Mutating a helical minibinder against the Ada metal binding domain

A tryptophan stands on a helix near the N-terminus of the target, the metal binding domain of Ada from Chitinophaga. One turn further along comes a glycine, whose lack of a side chain leaves room among larger neighbours. The starting design, an 87-residue minibinder, lays its second and third helices against this surface. All structures here are computed, and each effect on binding is a prediction from how the modelled interface is judged, with nothing measured.

Target sequence: MWYHRDLHWLQLGRLIHQEKITLGGNQSLKIYGTLSCYSGKRMKNANRVFFADEAEAIRNGYRPCAHCRRAAYLNWKLIAGSK

Starting binder sequence: SIKERIAKRLMKQGERNMAKLAKVKNLSSNVVMLLSIPEPTEDYGEEEVKAFVEFLNIIIENAKGNKGAQPILKEIKKVVKKLEKLL

Predicted structure:
């Protein structure tokens, strides 16, 4: 898991190009989604995080975004609701 | 310096081209995030120019499959070539 606040802009570009980063997230809300969904200036860099894949996001306690990861969100909701 | 003045002009042109690319339809998630990262800089030294060239090449590679992006990618490639000659 990478914190946006700790990455130089070229380092972030390299990690995306190398496919070492494929997802973004909101640290305060513990929600992950697509890079495009989490690219806006509405979210401060201090709150933005990045993941290599969905498994990493889940391991860190992040849930899928209900908008850009709708199918994953519905599955997550079913699993969480079964407890 | 004269080199830094030329670099500034070319990098500003590259930034304007990236802003135009951001308006293209059907950009991938990768390209959308890449275009949101860079901020204007007042450092036009050799290392910053090299970093900017590498970043533009990353954008070109990630957007090359988008047919609507091709005209602006051609302009970005021209900026890359000019910056490389400056180095």
């Amino acid at each position: 898991m990478w914190y946006h606040r700790d990455l130089h802009w070229l380092q972030l570009g390299r990690l995306i190009h190398q496919e070492k980063i494929t997802l973004g997230g909101n640290q305060s809300l513990k929600i992950y989604g697509t890079l495009s969904c989490y690219s806006g200036k509405r979210m401060k860099n201090a709150n933005r995080v990045f993941f290599a894949d969905e498994a990493e996001a889940i391991r860190n306690g992040y849930r899928p975004c209900a908008h850009c990861r709708r199918a994953a969100y519905l599955n997550w909701k079913l699993i969480a609701g079964s407890k | 310096s004269i080199k830094e003045r030329i670099a500034k002009r070319l990098m500003k042109q590259g930034e304007r081209n990236m802003a135009k690319l951001a308006k293209v339809k059907n950009l991938s998630s990768n390209v959308v995030m890449l275009l949101s990262i860079p901020e204007p800089t007042e450092d036009y030294g050799e290392e910053e120019v090299k970093a900017f060239v590498e970043f533009l090449n990353i954008i070109i590679e990630n957007a090359k499959g988008n047919k609507g992006a091709q005209p602006i990618l051609k302009e970005i490639k021209k900026v890359v070539k000019k910056l490389e000659k400056l180095l």

In the starting model, binder helix 2 runs from the target's S36 past I16 to W9, with the binder's M33 lying among the target's I16, L35, S39 and F50. Binder helix 3 follows the target helix that bears W9, L10, G13, R14 and H17. Each mutant carries one mutation in the binder and is compared with the incumbent, the best design up to that point.

1. E54->R is predicted to weaken binding greatly. In the incumbent, E54 on helix 3 rests against the target's L10 and forms a salt bridge with its R14. The mutant has no reliable placement on the target, so its contacts cannot be read. Arginine reverses the charge, and the likely cost is that an attraction to R14 becomes a repulsion.

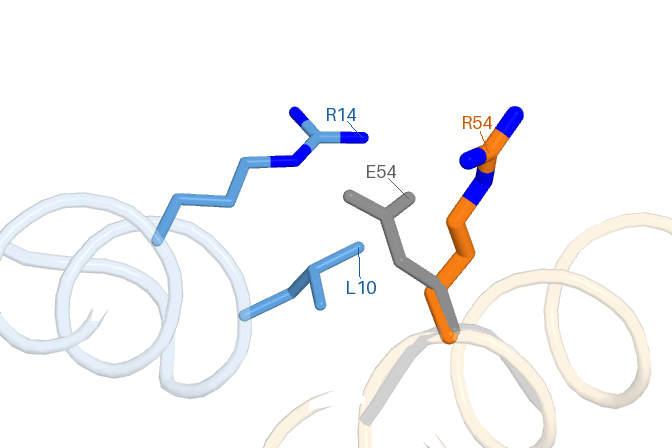
E54->R beside the target's L10 and R14, with the mutant superposed on the incumbent, the old side chain in gray, the new one in orange and target residues in blue. Here and below, any dashes link polar atoms that lie close in one sampled model; the text goes by what most predictions agree on, which may be fewer bonds.

2. With N30->V, predicted binding falls sharply. N30, on helix 2, lies against the target's I16, which might seem to invite a hydrophobic replacement, yet the valine mutant cannot be docked with any certainty. The contacts do not explain this. One possibility is that valine, which branches at the beta carbon and has no polar group, suits this part of the helix less well than asparagine.

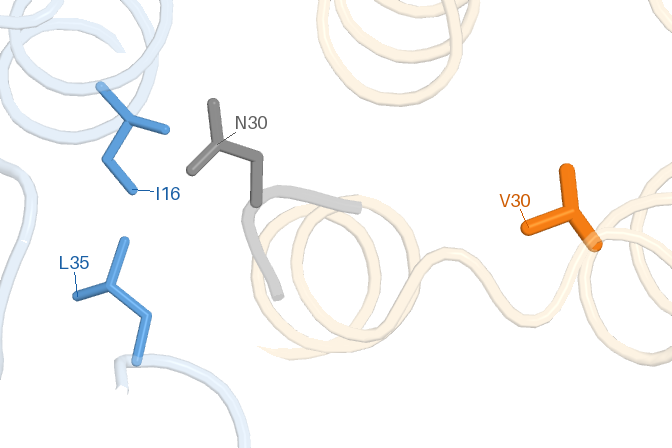
N30->V near the target's I16 and L35, with the mutant superposed on the incumbent.

3. L34->M also brings a large predicted loss of binding. L34, on helix 2, covers the target's G13 and touches I16. Methionine keeps I16 but trades G13 for H17, and the binder's S29 loses its hydrogen bond to the backbone of the target's S36. Both side chains are hydrophobic, so shape seems to be the issue: leucine fits the space over the glycine, whereas the longer, unbranched methionine reaches past it.

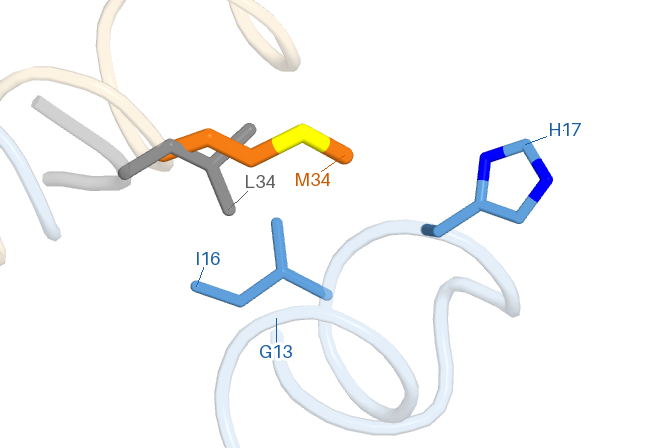
L34->M with the target's G13, I16 and H17.

4. The mutation F55->T is expected to leave binding much weaker. From helix 3, the phenylalanine ring meets the target's W9 and lies over G13, and with threonine in its place the prediction settles on no dependable complex. A glycine in a helix offers a flat patch that a ring can cover closely. Threonine is short and partly polar, and probably can neither cover that patch nor reach the tryptophan.

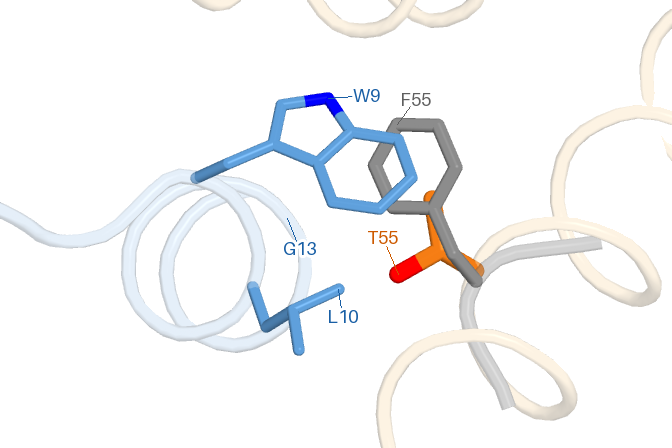
F55->T with the target's W9, L10 and G13.

5. For I58->V, the prediction is a steep drop in binding. I58, on helix 3, sits against the target's R14 and H17. Valine, smaller by one carbon, retains H17 but no longer reaches R14, and elsewhere the binder's A51 comes away from the target's W9. The extra length of isoleucine appears to matter, perhaps by supporting the hydrocarbon stem of the arginine and keeping helix 3 seated.

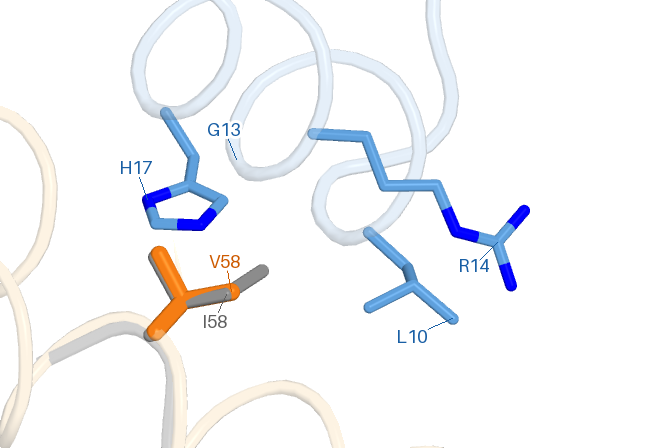
I58->V with the target's L10, G13, R14 and H17.

6. L34->T is predicted to weaken binding severely. Leucine's contacts with the target's G13 and I16 give way to a model too uncertain to interpret. Threonine is shorter, brings a hydroxyl to a nonpolar patch and is less comfortable in a helix. Methionine seems to overshoot this space, and threonine plausibly leaves it underfilled.

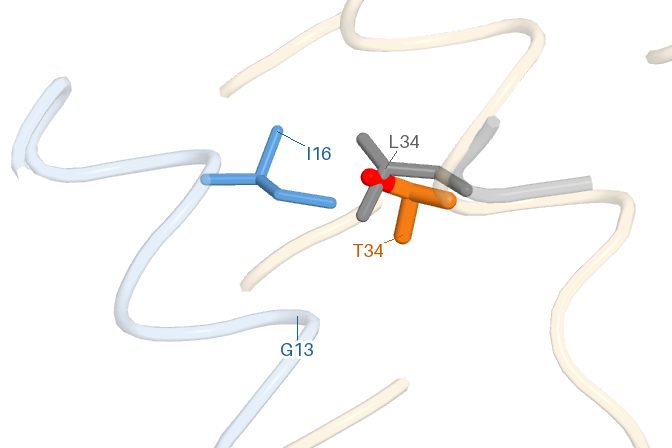
L34->T with the target's G13 and I16.

7. Predicted binding is far weaker with I58->N. The incumbent's isoleucine lies along the target's R14 and H17, while the mutant finds no convincing position on the target. Although arginine and histidine are polar, their stem and ring face offer surfaces for nonpolar packing. Taken with the valine mutant, this suggests that position 58 needs both hydrophobic character and sufficient reach.

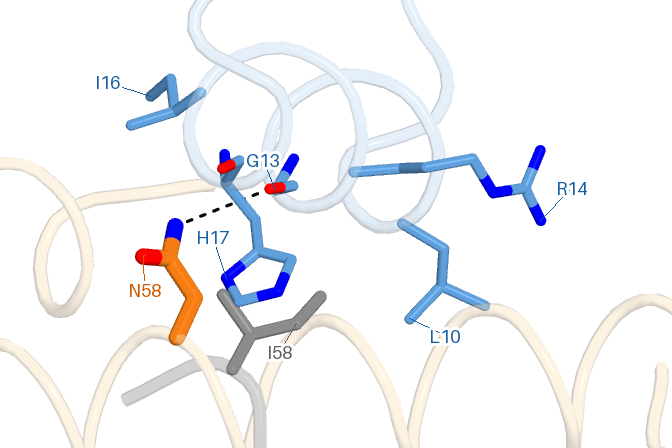
I58->N with the target's L10, G13, R14, I16 and H17.

8. S29->I carries a heavy predicted penalty in binding. The binder's S29, on helix 2, hydrogen bonds to the target's S36, including its backbone. No trustworthy arrangement emerges for the mutant. Isoleucine has no hydroxyl to offer and is considerably bulkier, so it may both remove the polar pairing and crowd a place where the chains come close. The incumbent remains the starting design.

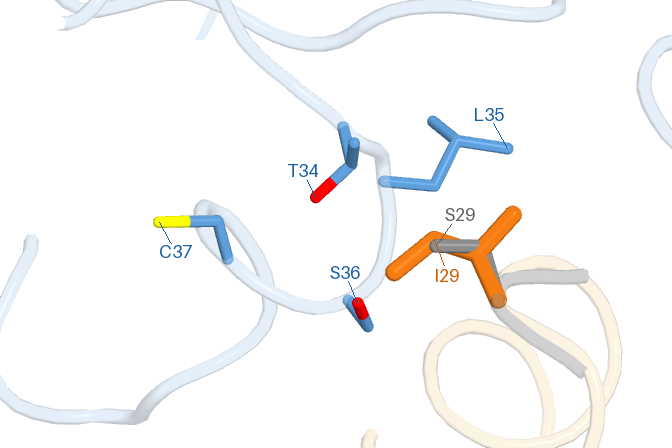
S29->I near the target's T34, L35, S36 and C37, with the mutant superposed on the incumbent.

9. E48->D is predicted to strengthen binding. E48, on helix 3, only grazes the target's W9, and the shorter aspartate keeps the negative charge while making no lasting contact with the target. The contacts therefore do not account for the gain. Drawing a charged group back from the tryptophan may help, but that is conjecture. This mutant becomes the incumbent, and D48 is carried forward.

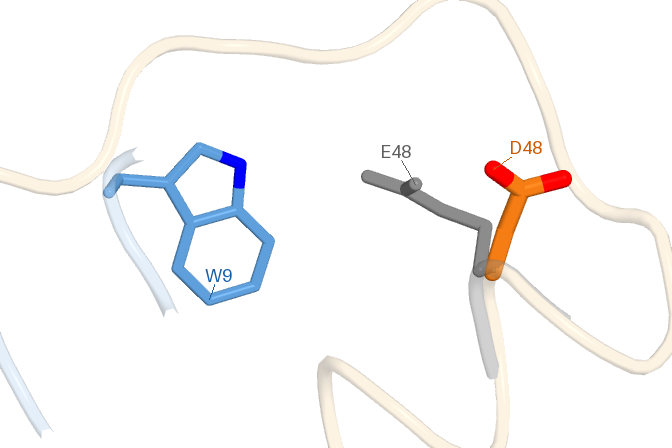
E48->D with the target's W9.

10. The mutation E54->M weakens predicted binding. Methionine still leans on the target's L10, as glutamate does, but it cannot form the salt bridge with R14. Since the packing survives and the charge does not, the loss points to the ion pair as a real part of what position 54 contributes.

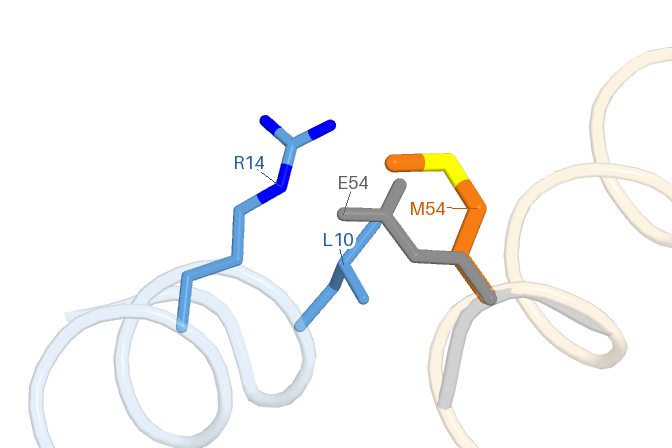
E54->M with the target's L10 and R14.

11. E54->A is computed to weaken binding by a wide margin. Both the L10 contact and the salt bridge to the target's R14 disappear, and the binder adopts a different pose, in which A54 lies near the target's G13 and H17. These new contacts reflect the displacement of the binder. Alanine gives up the packing that methionine preserves as well as the charge, which suggests that position 54 helps set the register of helix 3 along the target.

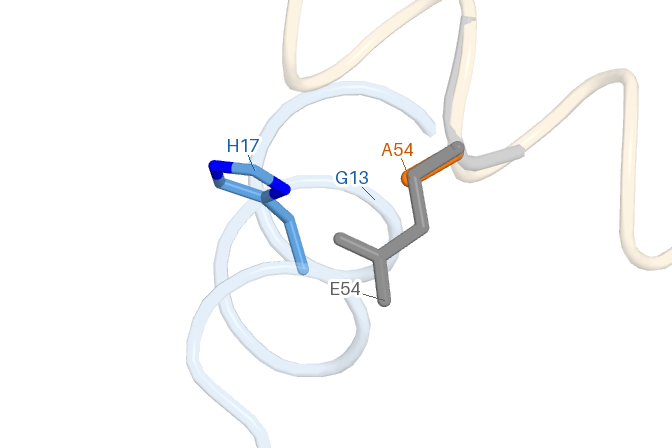
E54->A with the target's G13 and H17, the incumbent being superposed on the mutant's pose.

12. With the binder's S36->G, binding is predicted to weaken. This serine, on helix 2, sits against the target's S39 and hydrogen bonds to its backbone. Glycine merely brushes S39, and the binder's S29 also loses its bond to the backbone of the target's S36. The missing hydrogen bond to S39 is a reasonable explanation, and the flexibility of glycine may loosen the helix too.

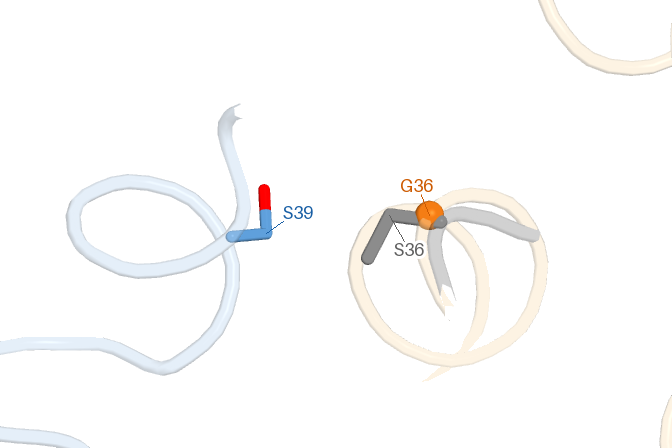
The binder's S36->G with the target's S39.

13. A large predicted fall in binding follows A51->Y. A51, on helix 3, touches the target's W9. Tyrosine keeps that contact and adds L10, but the hydrogen bond from the binder's S29 to the backbone of the target's S36 is lost at the other end of the site. A broader contact is thus no guarantee of improvement. The ring may act as a wedge where the helices approach closely, disturbing the fit elsewhere.

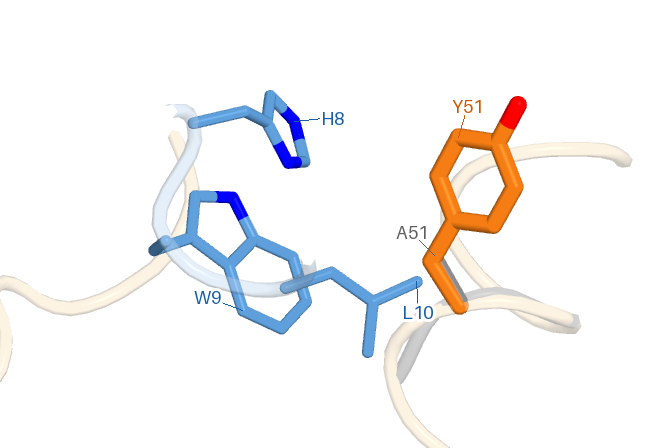
A51->Y with the target's H8, W9 and L10.

14. L34->W is expected to weaken binding drastically. Where leucine nestles against the target's G13 and I16, tryptophan yields no credible complex, most likely because the indole is too large for the space. With a flexible, a small and a bulky replacement all faring badly, position 34 appears to select closely for the size and shape of leucine.

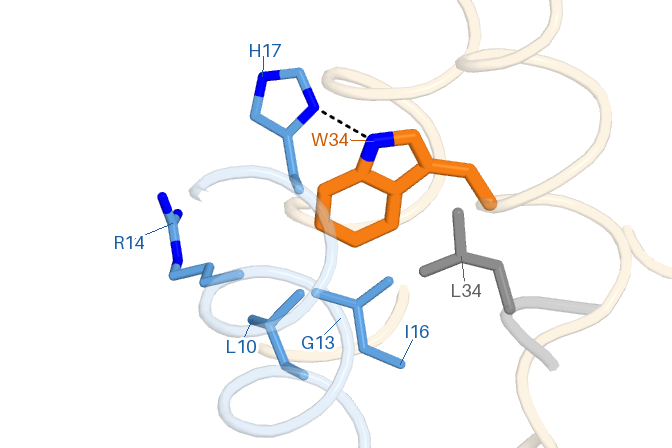
L34->W with the target's L10, G13, R14, I16 and H17.

15. P38->Y strengthens predicted binding. In the loop after helix 2, proline makes only glancing contact with the target's W9, whereas tyrosine lies firmly against it, and the backbone of the binder's E39 gains a hydrogen bond to the same tryptophan. An aromatic partner suits the indole, and removing proline may free the loop to approach it. The gain comes even though the binder's A51 leaves W9 and its S29 loses the bond to the backbone of the target's S36, so losing that bond need not be decisive. The mutant, carrying D48 and Y38, becomes the incumbent.

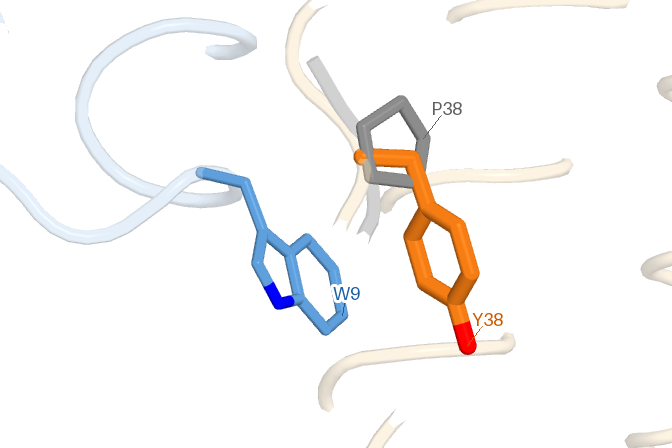
P38->Y with the target's W9.

16. F55->Y leaves predicted binding about the same. In the current incumbent, F55 contacts the target's W9, L10 and G13, and tyrosine meets the same residues. Set beside the threonine mutant, this suggests that the ring does the work and that an added hydroxyl is tolerated without benefit. The incumbent keeps its phenylalanine.

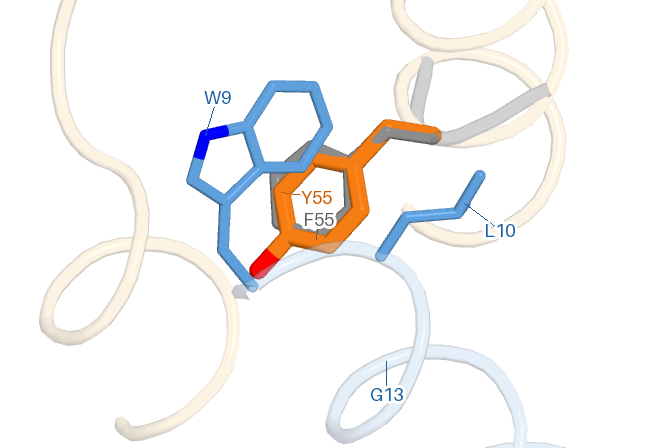
F55->Y with the target's W9, L10 and G13.

17. The binder's R9->K makes no appreciable difference to predicted binding. The position lies on helix 1, where neither arginine nor lysine has any persistent contact with the target. An exchange that preserves charge away from the interface has little to disturb, and the mutation is not retained.

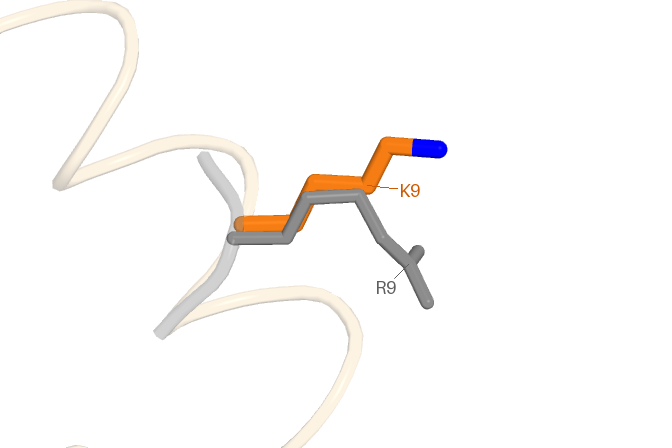
R9->K on the binder, with no target residue near enough to be drawn.

18. With E54->D, predicted binding is essentially unchanged. Aspartate preserves both the contact with the target's L10 and the salt bridge with R14, while the binder's I58 gains a contact with the target's G13. Of the replacements tried at position 54, only this one keeps the negative charge and only this one holds its ground, so the carboxylate seems more important than the exact length of the side chain. The incumbent stays as it is.

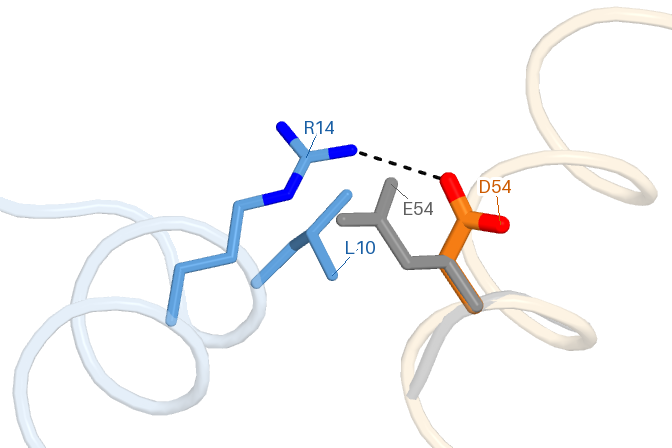
E54->D with the target's L10 and R14.

The best design overall carries E48->D and P38->Y. It is predicted to bind far more strongly than the starting design, and its interface is modelled with confidence.

Final binder sequence: SIKERIAKRLMKQGERNMAKLAKVKNLSSNVVMLLSIYEPTEDYGEEDVKAFVEFLNIIIENAKGNKGAQPILKEIKKVVKKLEKLL

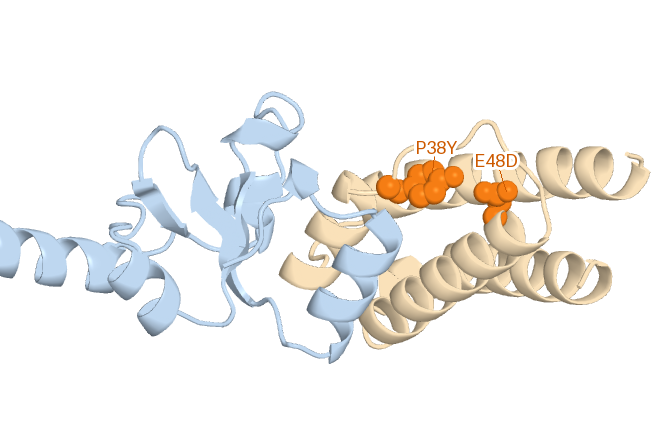
The whole final complex, with the target in pale blue, the binder in pale orange and the side chains that differ from the start as orange spheres.

The predictions favor a binder that surrounds the target's W9 and covers the space over G13. That means an aromatic ring at binder position 55, either phenylalanine or tyrosine, leucine at 34, and tyrosine in the loop at 38, with the neighbouring backbone free to hydrogen bond to the tryptophan. The binder's M33 and I37 extend this hydrophobic core in the models, although neither is tested by mutation. The target's R14 is best met by an acidic residue at 54 and by isoleucine at 58, which also reaches H17. Along helix 2, the predictions favor serines at 29 and 36, paired with the target's S36 and S39, and asparagine over valine at 30. Aspartate is preferred to glutamate at 48, for reasons the contacts leave open. The changes to avoid are removing or reversing the charge at 54, placing short or polar aliphatic side chains at 55 or 58, reshaping the leucine at 34, and adding bulk at 29 or 51.